# Mutating a minibinder against a RelE/ParE family toxin

The target is a bacterial RelE/ParE family toxin from a type II toxin-antitoxin system.

Target sequence: MRLEFNRQAASDISQIMDYYEGVAGEQLADEFYSELQAYLRKAADSPQKYSIREHGLRQVQLEKFPYHFLFRIVDDNTVRILVVRHHSRRPSLGLHRR

Starting binder sequence: QDFDFGLNFDIEDDLSEETLKRYRKIQKQFEEYKENGLSPSSESLKAAVKLFKEIRDNPELPEATRGAARLALRMLRRYFRKNKLDKAFLALFQ

Predicted complex (target, then binder):
């Protein structure tokens, strides 16, 4: 299915990459994005595999990096990424995004 | 492949009519490349960089919208580096 990003979720990714680039260099930021892309592709290929959780959103957790993203299915061909956040952040962060 | 997830943003309501036409054209082109297993053309890559630089640099746009443009430019630069594209293209990001 096609992926769309809420603009704040796109900004989340940019800020995380800025963080990793600043503390450890471009290679670590690229590794984060490569893992994120792999999980985004899995969600887009088989979105129904991920259970609906609070507020009708589905969650995907990264393996090597302490981040997860929330998404929903918006139509037959599209999933939308609403937030990419660190596991330690408030569970309510980004749930109101569209 | 790197572009599958980096160029589709929820920003259309913030864009002028002229900028929106350019944004939709680029989205359509990149979706067609993805669907047909093709690499993006150099012309489409240049157009995408120019568009997202204009969005990033427009102070009248919301910070989240400008932030989405920064992500798009990061992903375009990453694509150029990984695919060893012409060094003149990399200069477009500066």
């Amino acid at each position: 299915m096609r992926l769309e990003f809420n603009r704040q979720a796109a900004s989340d990714i940019s800020q995380i990459m800025d963080y990793y680039e600043g503390v450890a260099g471009e290679q670590l930021a690229d590794e984060f994005y490569s893992e994120l892309q792999a999980y985004l592709r899995k969600a887009a290929d088989s979105p129904q595999k991920y259970s609906i959780r609070e507020h009708g959103l589905r969650q995907v957790q990264l393996e090597k990096f302490p981040y997860h993203f929330l998404f929903r299915i918006v139509d037959d061909n599209t999933v939308r990424i609403l937030v990419v956040r660190h596991h330690s952040r408030r569970p309510s962060l980004g749930l109101h995004r569209r | 492949q790197d572009f599958d997830f980096g160029l589709n943003f929820d920003i259309e309501d913030d864009l002028s009519e002229e900028t929106l036409k350019r944004y939709r054209k680029i989205q359509k082109q990149f979706e067609e490349y993805k669907e047909n297993g093709l690499s993006p053309s150099s012309e489409s890559l240049k157009a995408a960089v120019k568009l997202f630089k204009e969005i990033r640099d427009n102070p009248e746009l919301p910070e989240a919208t400008r932030g989405a443009a920064r992500l798009a430019l990061r992903m375009l630069r990453r694509y150029f580096r990984k695919n060893k594209l012409d060094k003149a293209f990399l200069a477009l990001f500066q």

All structures and effects on binding described here are computed, not measured.

## Round 1

The binder receives aspartate in place of Asn8 and alanine in place of Gly67. Asn8, in a loop, lies against target Glu4 and hydrogen-bonds to the backbone of target Leu3 and Phe5. Gly67, in helix 3, grazes target Ser11 and Ser14.

The pair ranks worse, so the starting sequence remains the working design. Ala67 meets target Ser11. Asp8 forms a salt bridge with target Arg2 but loses the Leu3 bond and sits near the negative Glu4, a repulsion that may contribute to the loss.

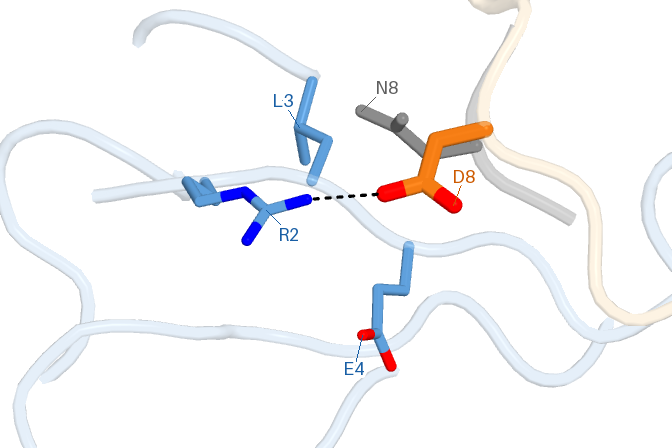
Aspartate in place of Asn8, with the old side chain gray, the new one orange, and target Arg2, Leu3 and Glu4 blue. Only one of the repeated predictions is pictured each time, with dashes for its possible hydrogen bonds; the text goes by what most predictions agree on, which may be fewer bonds.

## Round 2

Isoleucine goes in place of Ala64, a helix 3 residue resting on target Arg7 and Gln8.

The calculation disfavors this mutation, and it is dropped. Ile64 additionally reaches target Ser11, but binder Asp10 loses its backbone hydrogen bond to Arg7. The extra bulk may disturb the way the binder's loop meets the target.

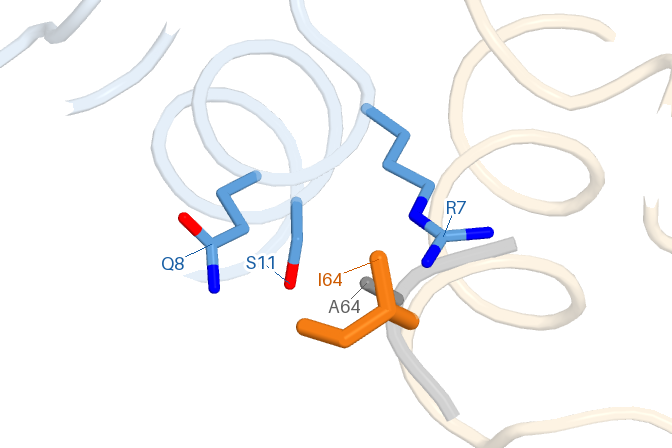
Isoleucine in place of Ala64, beside target Arg7, Gln8 and Ser11.

## Round 3

This round puts histidine in place of Arg74. From helix 3, the arginine leans on target Met17 and forms salt bridges with target Asp18 and Glu21.

The predicted gain is large, and His74 enters the working design. It keeps the Met17 contact, hydrogen-bonds to Asp18 and rests on target Ser14. The backbone of binder Gly67 also bonds to Ser14, although binder Asn8 releases target Leu3. A compact polar ring may seat the helix better, outweighing exposed salt bridges, which water tends to weaken.

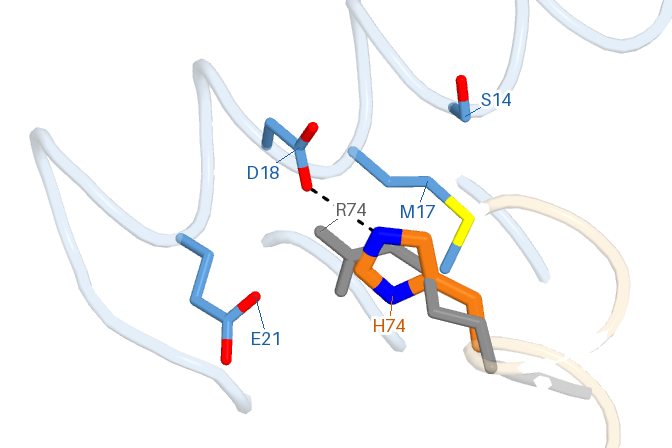
Histidine in place of Arg74, with target Ser14, Met17, Asp18 and Glu21.

## Round 4

The binder's first loop takes serine in place of Asp2, glutamate in place of both Asp4 and Asp10, and tyrosine in place of Ile11. Asp2 brushes target Gln37, and Asp4 pairs with target Arg41. Asp10 has a backbone hydrogen bond to target Arg7, which Ile11 just reaches.

The set ranks far worse and is discarded. Glu4 preserves its salt bridge, but the other new residues find no lasting contact, and binder Arg78 stops packing against target Asp30. The loop may be less well anchored.

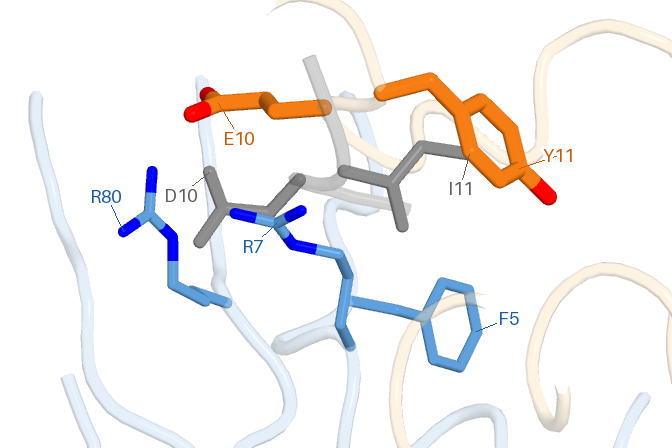
Glutamate in place of Asp10 and tyrosine in place of Ile11, with target Phe5, Arg7 and Arg80.

## Round 5

The mutations are valine in place of binder Phe5 and phenylalanine in place of Leu71. The old loop phenylalanine contacts target Leu3, Phe5, Gln37 and Leu40, while Leu71, in helix 3, covers target Ala10 and Ile13.

The calculation favors the pair, and both are carried forward. Val5 keeps the same partners, Phe71 adds target Phe5 and Tyr33, and binder Asn8 regains target Leu3 and Glu4. Fuller coverage of this hydrophobic patch by an aromatic ring is a plausible reason, though neither mutation is tested alone.

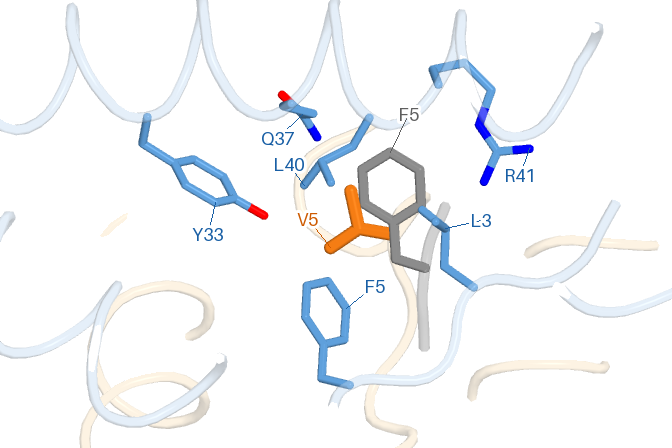
Valine in place of binder Phe5, among target Leu3, Phe5, Tyr33, Gln37, Leu40 and Arg41.

## Round 6

Helix 3 takes glutamine in place of Gly67 and tyrosine in place of Phe71. The glycine backbone bonds to target Ser14, and the phenylalanine covers target Phe5, Ala10, Ile13 and Tyr33.

A large predicted loss leaves the working design unchanged. Gln67 touches target Ser11 but gives up the Ser14 bond, while Tyr71 hydrogen-bonds to Tyr33 and leaves target Phe5. Crowding at position 67 or a hydroxyl in a largely nonpolar patch could be responsible.

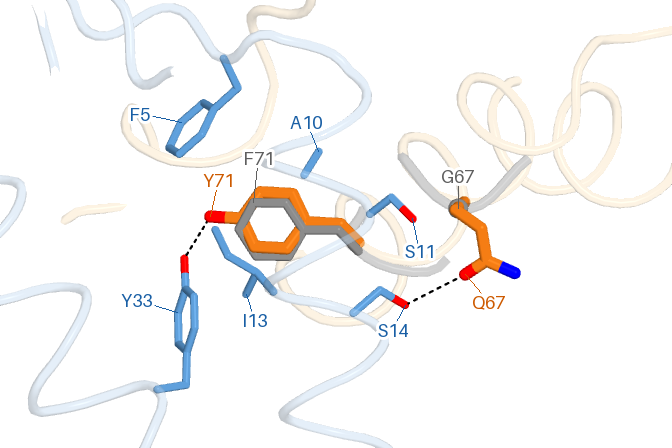
Tyrosine in place of Phe71 and glutamine in place of Gly67, with target Phe5, Ser11, Ser14 and Tyr33.

## Round 7

Serine goes in place of Phe71, on the hydrophobic patch, and methionine in place of Arg78. Farther along helix 3, Arg78 lies over target Tyr33, forms a salt bridge with target Asp30 and hydrogen-bonds to target Ser34.

The pair is predicted to be very damaging and is set aside. Ser71 bonds to the target backbone at Ala10 and Ser14, but the ring's packing is gone. Met78 still touches Asp30 and Tyr33 without arginine's polar bonds. Either loss could matter.

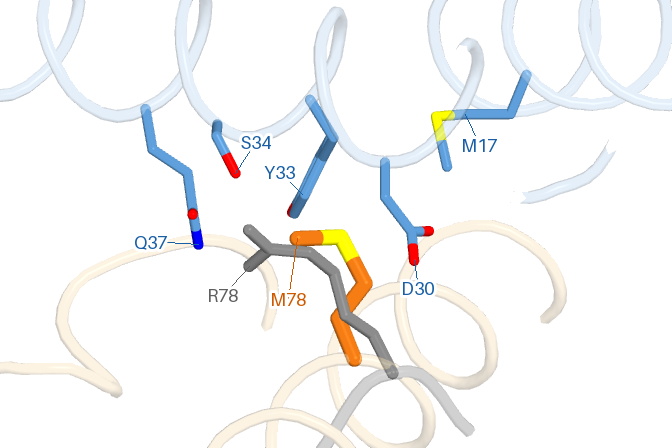
Methionine in place of Arg78, near target Asp30, Tyr33 and Ser34.

## Round 8

Helix 3 receives glycine in place of Ala64, glutamate in place of His74, leucine in place of Met75 and histidine in place of Arg78. On the target, Ala64 meets Arg7 and Gln8; His74 meets Ser14, Met17 and Asp18; Met75 meets Tyr33; and Arg78 meets Asp30, Tyr33 and Ser34.

This variant ranks far worse and is not kept. Leu75 and His78 retain Tyr33, but Gly64 hardly reaches the target and the Asp30 salt bridge disappears. Glu74 bonds to Ser14 while bringing negative charge near Asp18. Repulsion and thinner packing probably combine.

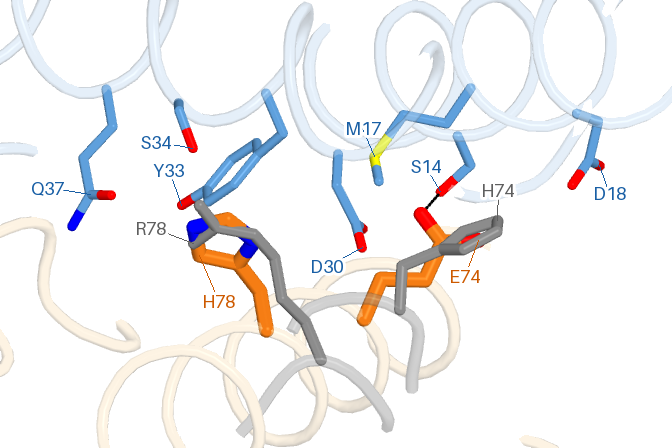
Histidine in place of Arg78 and glutamate in place of His74, with target Ser14, Asp18, Asp30 and Tyr33.

## Round 9

The binder takes tryptophan in place of Val5 and tyrosine in place of Phe71. Val5 touches target Leu3, Phe5, Gln37 and Leu40, and Phe71 occupies the neighboring hydrophobic patch.

The calculation strongly disfavors the pair, which is dropped. Trp5 makes no stable contact, while Tyr71 keeps the ring's partners and bonds to target Tyr33. Tyrosine also features in the loss in round 6, which casts suspicion on its hydroxyl without isolating it.

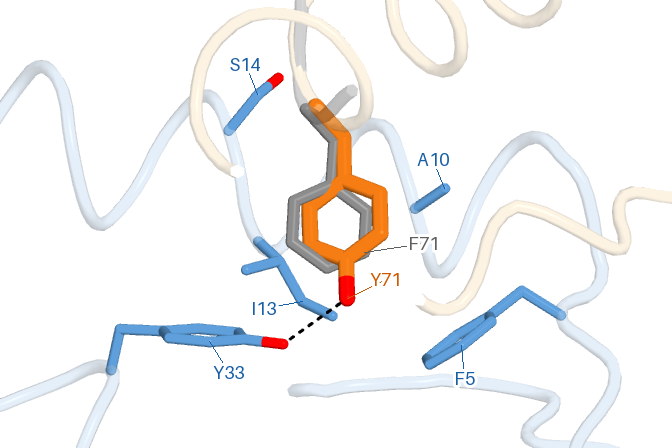
Tyrosine in place of Phe71, with target Phe5, Ala10, Ile13, Ser14 and Tyr33.

## Round 10

Tryptophan goes in place of Asn8 and threonine in place of His74. Asn8 engages target Leu3, Glu4 and Phe5, and His74 engages target Ser14, Met17 and Asp18.

The result is a predicted loss, and neither mutation stays. Trp8 retains only the backbone pairing with target Phe5, and Thr74 has no persistent contact, perhaps being too short. New polar links from binder Asp2 and Asp10 apparently fail to compensate.

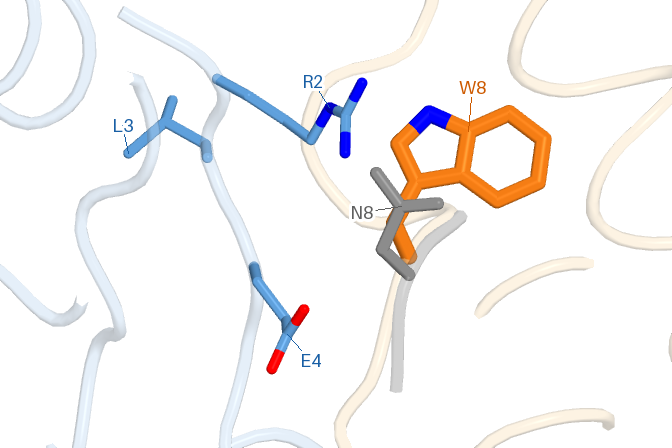
Tryptophan in place of Asn8, beside target Arg2, Leu3 and Glu4.

## Round 11

Tyrosine is put in place of each of Asp2, Phe9, Glu63 and Arg70. In the loop, Asp2 skims target Tyr33 and Gln37, and Phe9 rests on target Phe5 and Ala10. In helix 3, Glu63 grazes target Ser11, and Arg70 forms a salt bridge with target Asp18.

The variant ranks far worse and is rejected. The calculation cannot place it reliably on the target, so contacts offer no explanation.

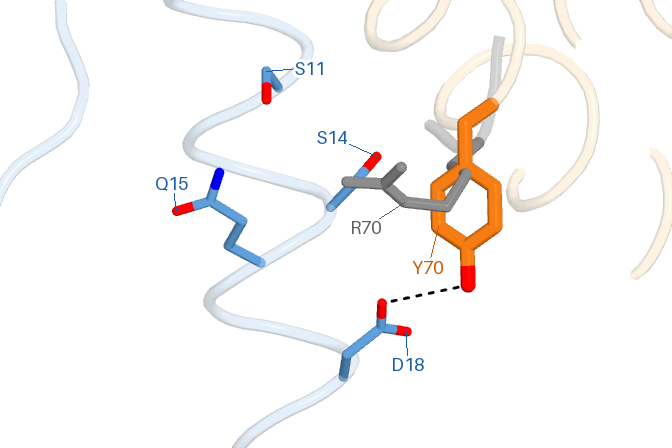
Tyrosine in place of Arg70, with target Ser11, Ser14, Gln15 and Asp18.

## Round 12

This round has histidine in place of Asp4, aspartate in place of Val5, tyrosine in place of Asp14 and phenylalanine in place of His74. In the loop, Asp4 brushes target Gln37 and Arg41, Val5 sits by target Leu3, Phe5, Gln37 and Leu40, and Asp14 pairs with target Arg7. His74 hydrogen-bonds to target Asp18.

The predicted loss is large, so the working design stands. His4 has no steady partner, and Asp5 pairs with Arg41 but packs only against Leu3. Tyr14 contacts Arg7 without a salt bridge, and Phe74 contacts Asp18 without a hydrogen bond. Packing may be a poor substitute for these polar interactions.

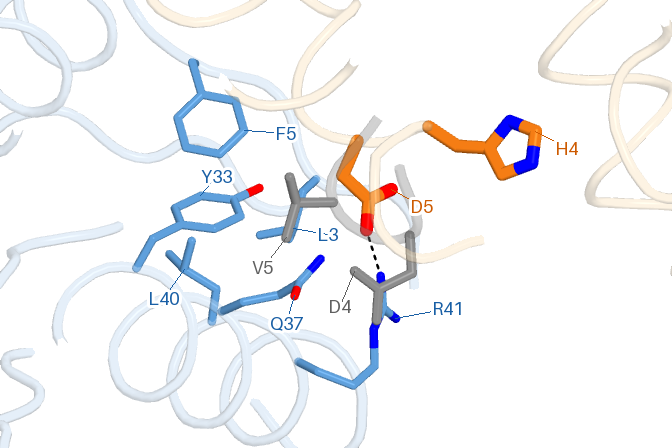
Aspartate in place of Val5 and histidine in place of Asp4, with target Leu3, Phe5, Gln37, Leu40 and Arg41.

## Round 13

Glutamine goes in place of Met75, which lies against target Tyr33 from helix 3.

The mutation is predicted to be tolerated, with no clear gain, so methionine stays. Gln75 keeps the packing and adds a hydrogen bond to Tyr33. Elsewhere, binder Asp10 and Arg78 gain contacts while binder Val5 loses most of its own. Glutamine's similar length may let it do methionine's job.

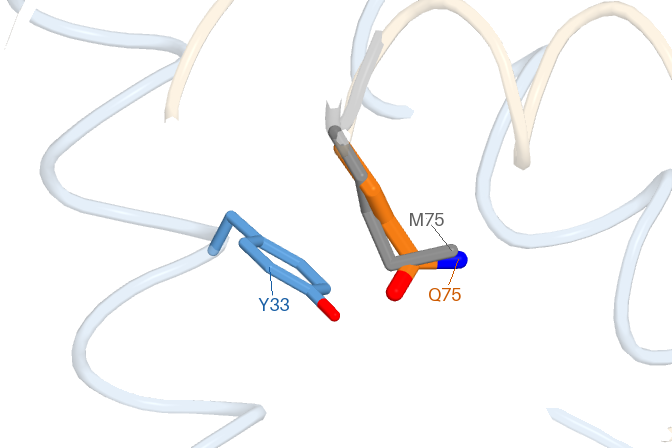
Glutamine in place of Met75, next to target Tyr33.

## Round 14

The binder receives asparagine in place of each of Gly6, Arg70 and Gln94, and lysine in place of Glu63. Loop residues Gly6 and Gln94 have no regular target contact, Glu63 just reaches target Ser11, and Arg70 pairs with target Asp18.

The set is predicted to be advantageous, and all four join the working design. Binder Asn6 bonds to the backbone of target Leu3 and rests on target Phe5, while Asn70 meets target Ser14 and hydrogen-bonds to Asp18. Binder Phe9 gains a backbone pairing with target Arg7, binder Val5 sheds most of its contacts, and Lys63 and Asn94 remain peripheral. Positions 6 and 70 are the likeliest contributors, though neither is isolated.

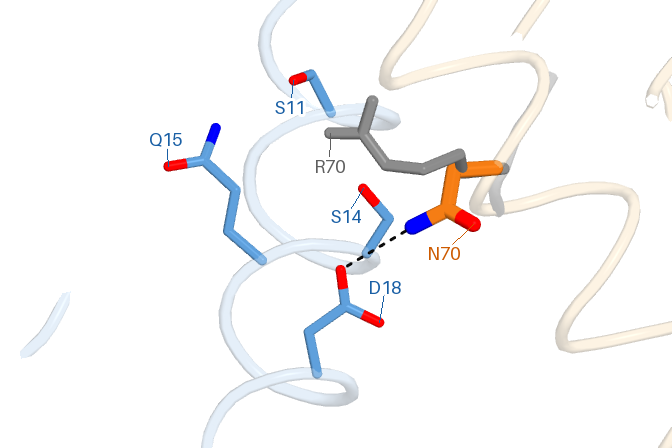
Asparagine in place of Arg70, with target Ser11, Ser14, Gln15 and Asp18.

## Round 15

The mutation is glutamine in place of Lys63, which only brushes target Ser11.

The ranking is about the same, and lysine is retained. Gln63 makes equally faint contact, suggesting that a positive charge matters little at this edge of the interface.

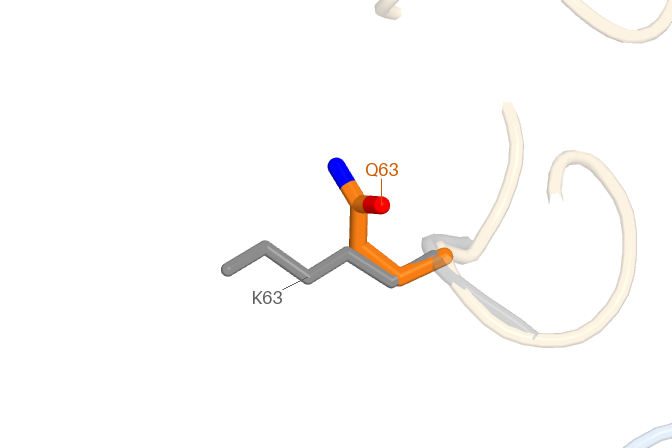
Glutamine in place of Lys63, with no target residue near enough to draw.

## Round 16

Threonine goes in place of Ser41, in a loop, and leucine in place of Lys82, in helix 3. Neither original residue has a lasting target contact.

The calculation finds the pair neutral, and it is not adopted. The new residues also stay off the target, which probably explains the lack of effect.

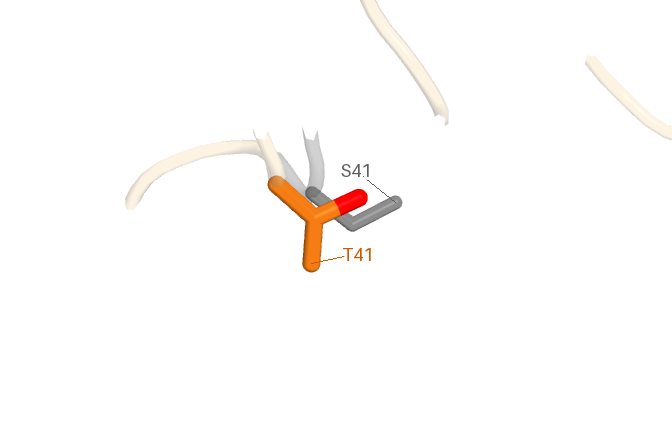
Threonine in place of Ser41, with no target residue within drawing range.

## Round 17

Helix 3 takes methionine in place of Lys63, at the rim near target Ser11, and isoleucine in place of Phe71, on target Phe5, Ala10, Ile13 and Tyr33.

The pair is strongly disfavored by the calculation and left behind. Met63 stays marginal. Ile71 picks up target Ser14 but misses target Phe5, and binder Asp4 and Asn6 lose their hold. The ring's reach to target Phe5 may help support the adjoining binder loop.

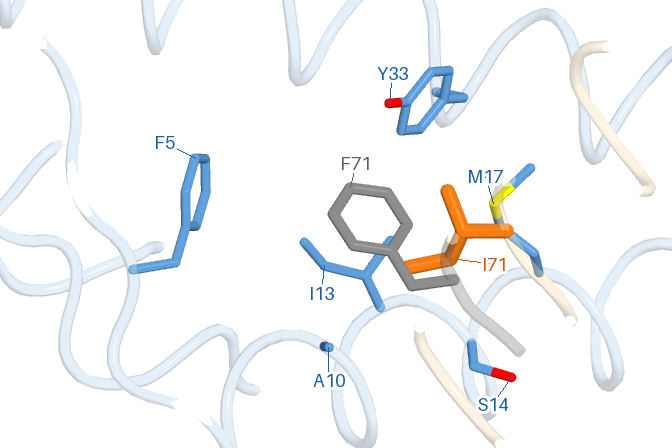
Isoleucine in place of Phe71, among target Phe5, Ala10, Ile13, Ser14 and Tyr33.

## Round 18

Tyrosine goes in place of Asn8 and valine in place of His74. Asn8 lies on target Glu4 and pairs with the backbone of target Phe5, while His74 contacts target Ser14, Met17 and Asp18.

The variant ranks worse and is dropped. Tyr8 adds target Arg2, but Val74 keeps only Met17. Valine's side chain cannot hydrogen-bond to Asp18, which is a plausible part of the cost.

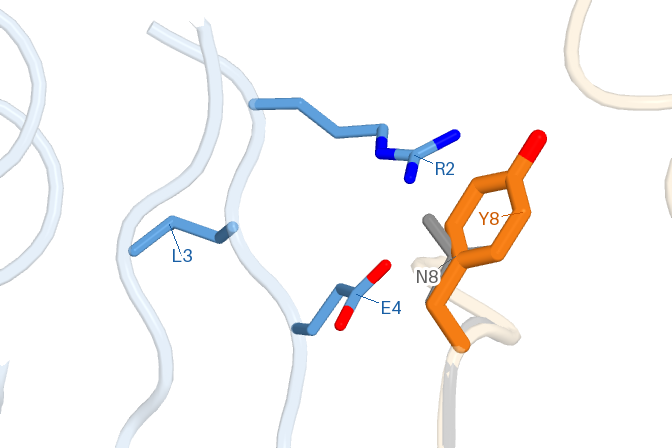
Tyrosine in place of Asn8, beside target Arg2, Leu3 and Glu4.

## Round 19

The binder takes tyrosine in place of Gly67, whose backbone bonds to target Ser14, and tryptophan in place of Phe71, on the hydrophobic patch.

The pair is predicted to be damaging and is not kept. Tyr67 preserves its bond and adds target Ser11 and Gln15, while Trp71 covers the patch and bonds to target Tyr33. However, binder Asn6 and Asn70 lose packing, and the loop's backbone pairing shifts. The larger rings may gain contacts at their neighbors' expense.

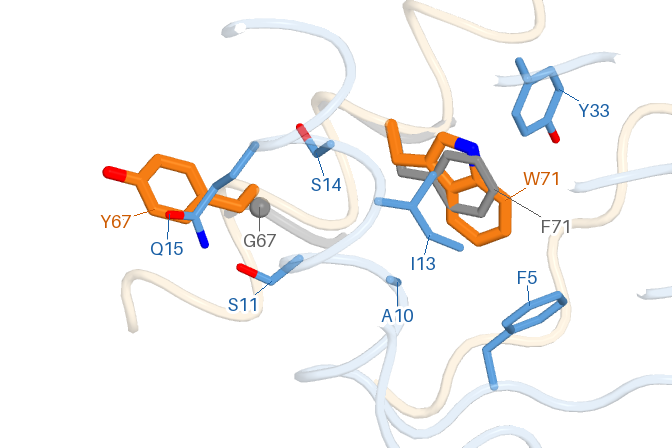
Tryptophan in place of Phe71 and tyrosine in place of Gly67, with target Phe5, Ser11, Ser14, Gln15 and Tyr33.

## The resulting design

The best design is that of round 14, which ranks far better than the start. It carries Val5, Asn6, Lys63, Asn70, Phe71, His74 and Asn94, and its interface is predicted with confidence.

Final binder sequence: QDFDVNLNFDIEDDLSEETLKRYRKIQKQFEEYKENGLSPSSESLKAAVKLFKEIRDNPELPKATRGAANFALHMLRRYFRKNKLDKAFLALFN

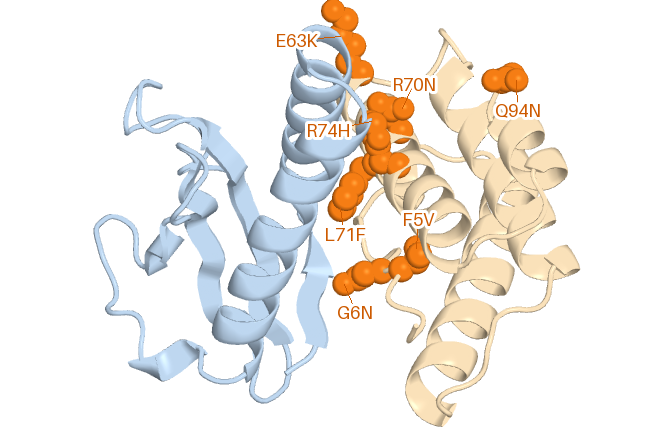
The whole final complex, with the target pale blue, the binder pale orange and side chains that differ from the start as orange spheres.

## What this target wants from a binder

The predictions favor a helix with compact polar side chains facing target Ser14 and Asp18. Histidine at binder position 74 has the clearest support, with asparagine at 70 a plausible complement. At 71, they favor phenylalanine over the patch formed by target Phe5, Ala10, Ile13 and Tyr33. Variants with tyrosine, tryptophan, isoleucine or serine there all rank lower, although each carries another mutation.

The favored helix stays small at Ala64 and Gly67, offers methionine or glutamine at 75 to target Tyr33, and presents Arg78 and Arg81 to the acidic surface around target Glu26 and Asp30. In the binder's loop, Asn6, Asn8 and Phe9 hydrogen-bond along the target backbone, while Asp10 and Asp14 complement target Arg7.

The predictions argue against bulk at binder position 64 and, less directly, against enlarging 67, replacing Arg78 or placing acids beside target Glu4 and Asp18. Binder positions 41, 63 and 82 appear to allow more freedom. Added contacts alone often bring no predicted gain, so judge each new side chain together with the hydrogen bonds and packing around it.